# A nanobody against an Hsp20 family protein from Halobacteriales

A glutamine on a β-strand of the target, an Hsp20/alpha crystallin family protein from Halobacteriales, distinguished this site: it formed hydrogen bonds with both CDR1 and CDR3 of the starting nanobody. All structures and effects on binding were computed, not measured.

Target sequence: MTIREIGRSVGSAVLQRVGRAASKVQESKPLPVDLLESDDAYLVVFDAPGATGSDVQVRYAEGAVHVRIDRFRDYYEGFEMLFPGRGLSLDGKADLPTDAVVDANEASATLTEHGTLRVRVPKRAEEKGESDSVSAEA

Starting nanobody: QGQLVESGGGLVQPGGSLRLSCADAGDGFSDYDMAWYRQAPGKERELVARISDSNFKLYADFVKGRFTISRDNAKSTLYLQMNSLKPEDTAMYYCARNKWGRPRDTYWGQGTRVTVSA

Numbering runs sequentially along each chain, not by an antibody scheme. Each variant was made from, and compared with, the best design so far.

## Contacts with target Gln57 and Ala109

The first variant changed binder aspartate 33 to glycine and glycine 101 to leucine. Both original residues hydrogen-bonded to target Gln57, Gly101 through its backbone. Predicted affinity was far lower, and no reliable complex emerged, so the two effects could not be separated.

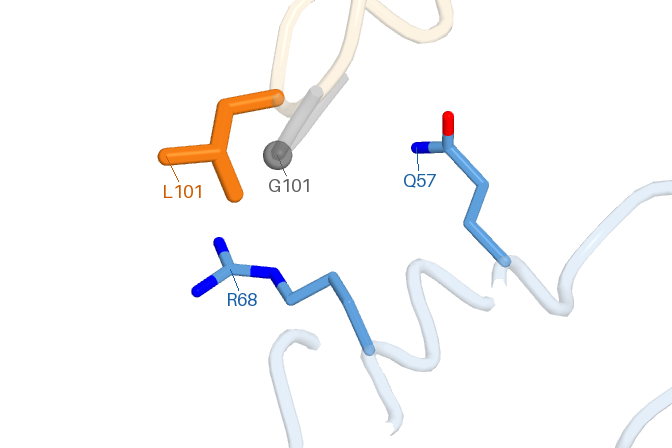
Glycine 101 to leucine, with the old residue gray, the new orange, and target Gln57 and Arg68 blue. In every panel, a dashed line is a polar contact in that particular model; only those that persist from model to model count as bonds in the text.

Tyrosine 59 to alanine was paired with glycine 101 to aspartate. Binder Tyr59 had rested against target Ser108 and shared a backbone hydrogen bond with Ala109. This variant had much lower predicted affinity and could not be placed with confidence. Lost packing or the added charge may have been responsible.

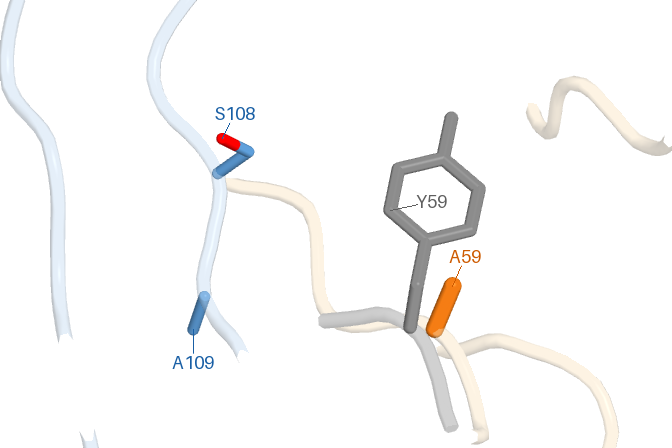
Tyrosine 59 to alanine, with target Ser108 and Ala109.

Asparagine 98 to threonine altered a CDR3 residue that only grazed target Gln57. Predicted affinity was essentially unchanged. Threonine remained just as peripheral, and the replacement was not kept.

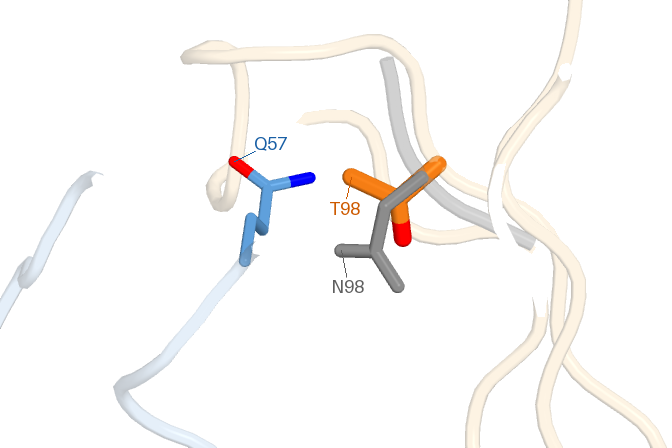
Asparagine 98 to threonine, beside target Gln57.

## CDR2 and CDR3 along the target strands

In CDR2, serine 52 to tyrosine accompanied lysine 57 to tyrosine. The serine had brushed target Val58 and Arg59, while the lysine hydrogen-bonded to the backbone of Asn105, Ala107 and Ala109. The pair lowered predicted affinity. Binder Tyr52 gained contacts with target residues 56 to 58, but these probably could not offset the bonds that binder position 57 lost to Asn105 and Ala107, and binder Tyr59 to Ala109.

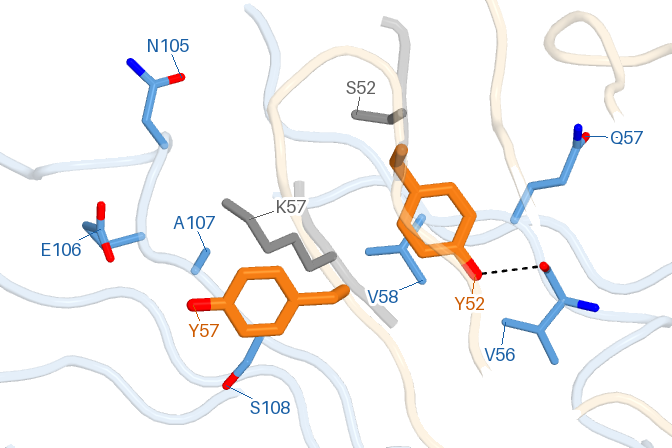
Lysine 57 to tyrosine and serine 52 to tyrosine, with target residues 56–58 and 105–108.

Tryptophan 100 to aspartate replaced a CDR3 ring that lay across two target strands, covering Gln57 to Arg59 and His66 to Arg68. Predicted affinity was lower. Aspartate scarcely reached Gln57, and new contacts elsewhere apparently did not make up for the lost packing.

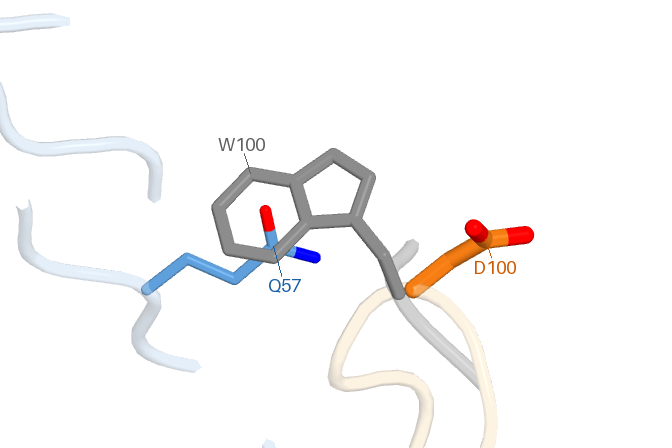
Tryptophan 100 to aspartate near target Gln57, with the old binder overlaid on the new pose.

Serine 52 to threonine and tryptophan 100 to leucine changed that marginal serine and broad ring together. The result was far lower predicted affinity, without a dependable structure to show which replacement mattered.

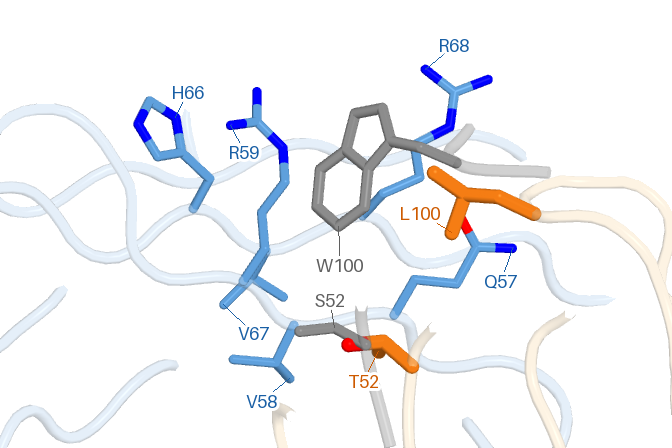
Tryptophan 100 to leucine and serine 52 to threonine, with target residues 57–59 and 66–68.

Lysine 99 to leucine came with arginine 102 to histidine. The lysine's backbone had bonded to target Gln57, and the arginine had skimmed Gln57 and Asp70. Predicted affinity hardly moved, and neither replacement was retained. The bond survived, presumably because it required no particular side chain.

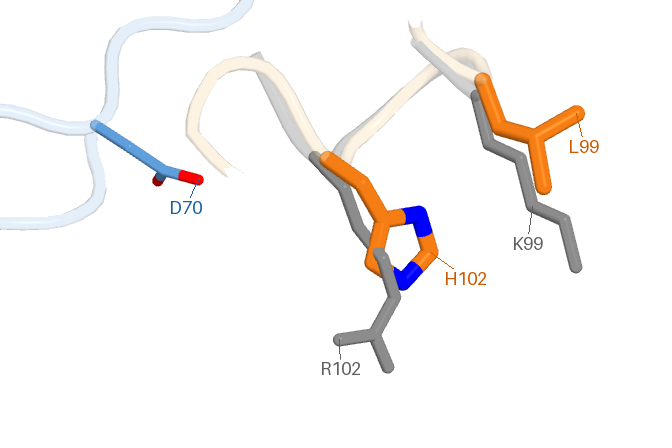
Arginine 102 to histidine and lysine 99 to leucine, with target Asp70.

Lysine 57 to arginine revisited the binder residue bonded to target Asn105, Ala107 and Ala109. With similar predicted affinity, it was set aside. Arginine preserved those bonds, and its added contact with target Ser108 seemed to contribute little.

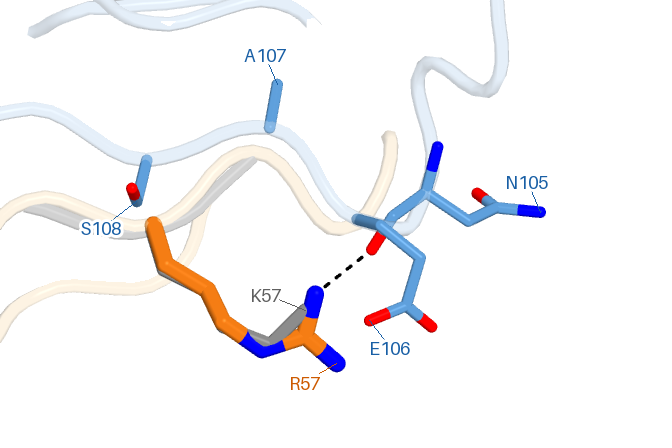
Lysine 57 to arginine, with target Asn105 to Ser108.

Leucine 58 to glutamate replaced a binder side chain nestled against target Val56, Ala109 and Thr110. Predicted affinity came out lower. Glutamate found no lasting partner, and binder Lys57 lost its bond to Ala109, suggesting that a charge suited this largely nonpolar patch poorly.

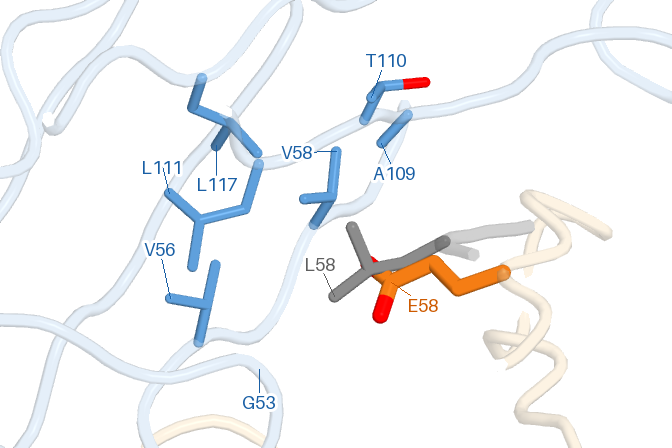
Leucine 58 to glutamate, with target residues including Val56, Ala109 and Thr110.

## CDR3 and the charged residues around target Gln57

Serine 54 to glycine was combined with arginine 104 to methionine. The serine had bonded to the backbone of target Tyr60; the arginine had formed a salt bridge with target Asp55 and touched Asp70 and Phe72. Predicted affinity stayed about level. Those contacts disappeared, so they may have been worth little, as is common for exposed polar interactions. The starting nanobody remained the best design so far.

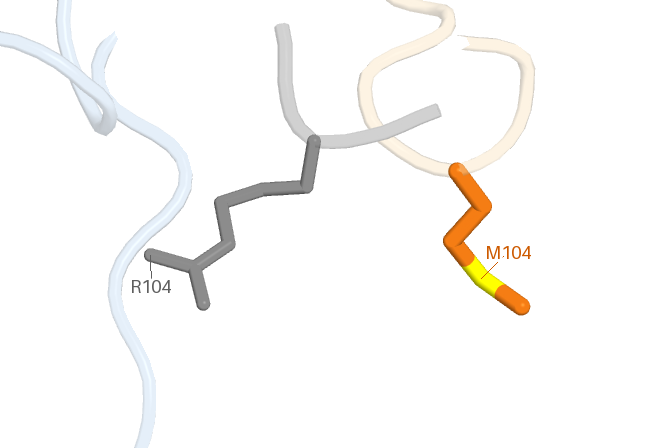
Arginine 104 to methionine, with the old binder overlaid on the new pose.

Tryptophan 100 to leucine, now alone, removed the ring spanning the two target strands. Predicted affinity was far lower, and no trustworthy complex was obtained. Hydrophobicity alone apparently could not substitute for the broad, flat indole.

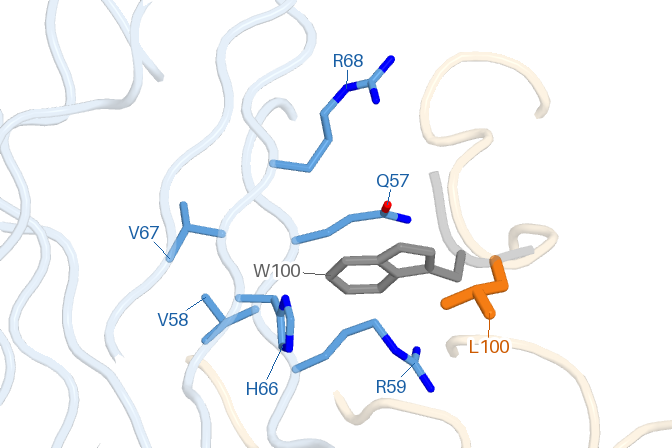
Tryptophan 100 to leucine, with target residues 57–59 and 66–68.

Lysine 99 to leucine was next joined by proline 103 to leucine. The lysine's backbone had bonded to target Gln57, and the proline had lain against Asp55, Gln57 and Asp70. Predicted affinity was higher, and both replacements were carried forward. Binder Leu99 kept the bond, while Leu103 exchanged target Asp70 for Val56. Since Leu99 had appeared in a neutral variant, this nonpolar contact was the likelier cause, though Leu103 was never tested alone.

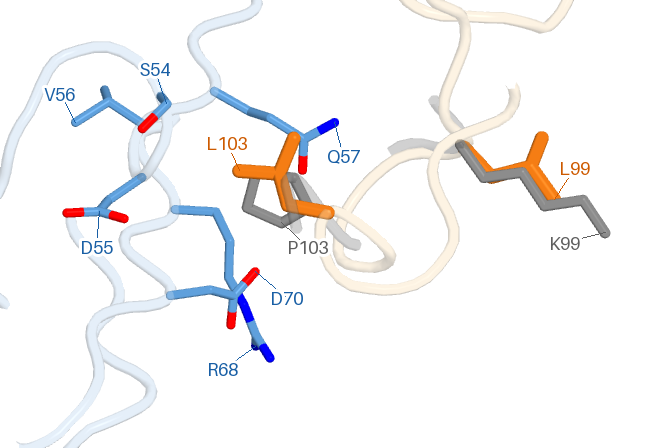
Proline 103 to leucine and lysine 99 to leucine, with target residues 54–57, Arg68 and Asp70.

Methionine 34 to isoleucine was paired with glycine 101 to lysine. The methionine had no persistent target contact, whereas the glycine's backbone bonded to target Gln57. Higher predicted affinity made this the best design so far. Binder Lys101 retained the bond, formed a salt bridge with target Asp91 and leaned on Arg68 despite their like charges. The bridge plausibly helped, although binder Ile34, still without target contact, could have acted indirectly.

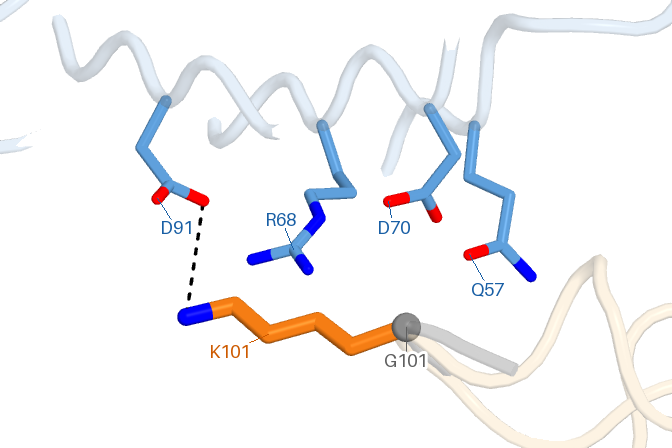
Glycine 101 to lysine, with target Gln57, Arg68, Asp70 and Asp91.

## The surface around target Val58 and Arg59

Aspartate 53 to glutamate accompanied tryptophan 100 to threonine. The aspartate had lightly touched target Arg59, which also lay under the tryptophan. Predicted affinity was much lower. Neither new residue held a contact, and binder Asp33 lost its bond to target Gln57. Given the earlier single replacements, losing the ring was probably the main cause.

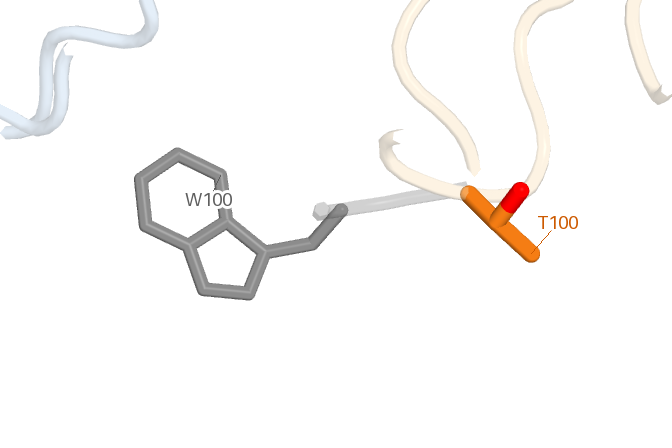
Tryptophan 100 to threonine, with the old binder overlaid on the new pose.

Phenylalanine 56 to leucine altered a CDR2 residue then touching target Val58, Arg59, Tyr60, Val65, Ala107, Val119 and Val121. Predicted affinity was far higher, and the replacement was kept. Leucine sat against target Val58, Arg59, Ala107 and Ser108, while binder Ser54 settled against target Tyr60 and binder Tyr37 against target Ser54. A smaller side chain may have eased the overall fit, but the contacts did not explain so large a gain.

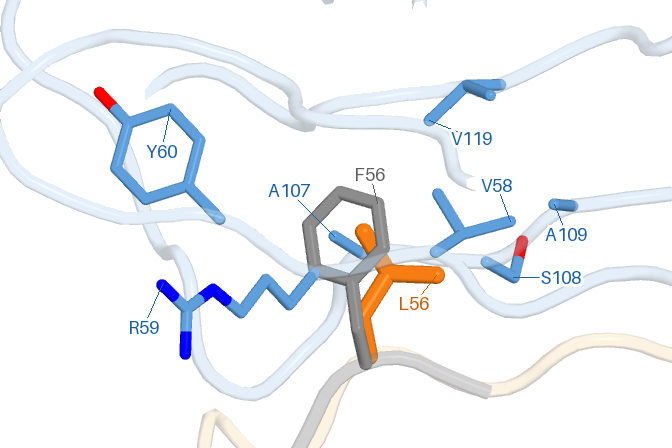
Phenylalanine 56 to leucine, with target residues 58–60, 107–109 and Val119.

## The whole interface

The best design overall carried Ile34, Leu56, Leu99, Lys101 and Leu103. Its interface was confidently modelled, and its predicted affinity was far higher than that of the starting nanobody.

Final nanobody: QGQLVESGGGLVQPGGSLRLSCADAGDGFSDYDIAWYRQAPGKERELVARISDSNLKLYADFVKGRFTISRDNAKSTLYLQMNSLKPEDTAMYYCARNLWKRLRDTYWGQGTRVTVSA

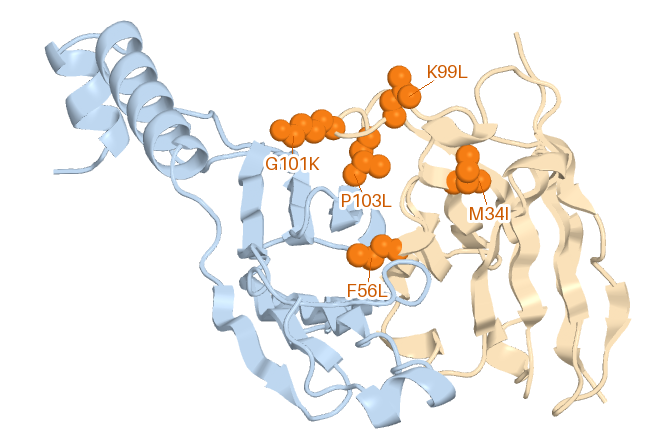
The final complex, with the target pale blue, the binder pale orange and the changed side chains as orange spheres.

The predictions favored a binder with tryptophan at 100 across the target strands, leucine rather than phenylalanine at 56, and leucine at 58. Lysine or arginine at 57 maintained hydrogen bonds to the target backbone alongside Tyr59, while Asp33 and the CDR3 backbone held target Gln57. Paired replacements gave less certain support for binder Leu103 near target Val56 and binder Lys101 near target Asp91. The predictions argued against smaller side chains at binder position 100, glutamate at 58, and tyrosines at both 52 and 57, as well as the combinations of Gly33 with Leu101 and Ala59 with Asp101.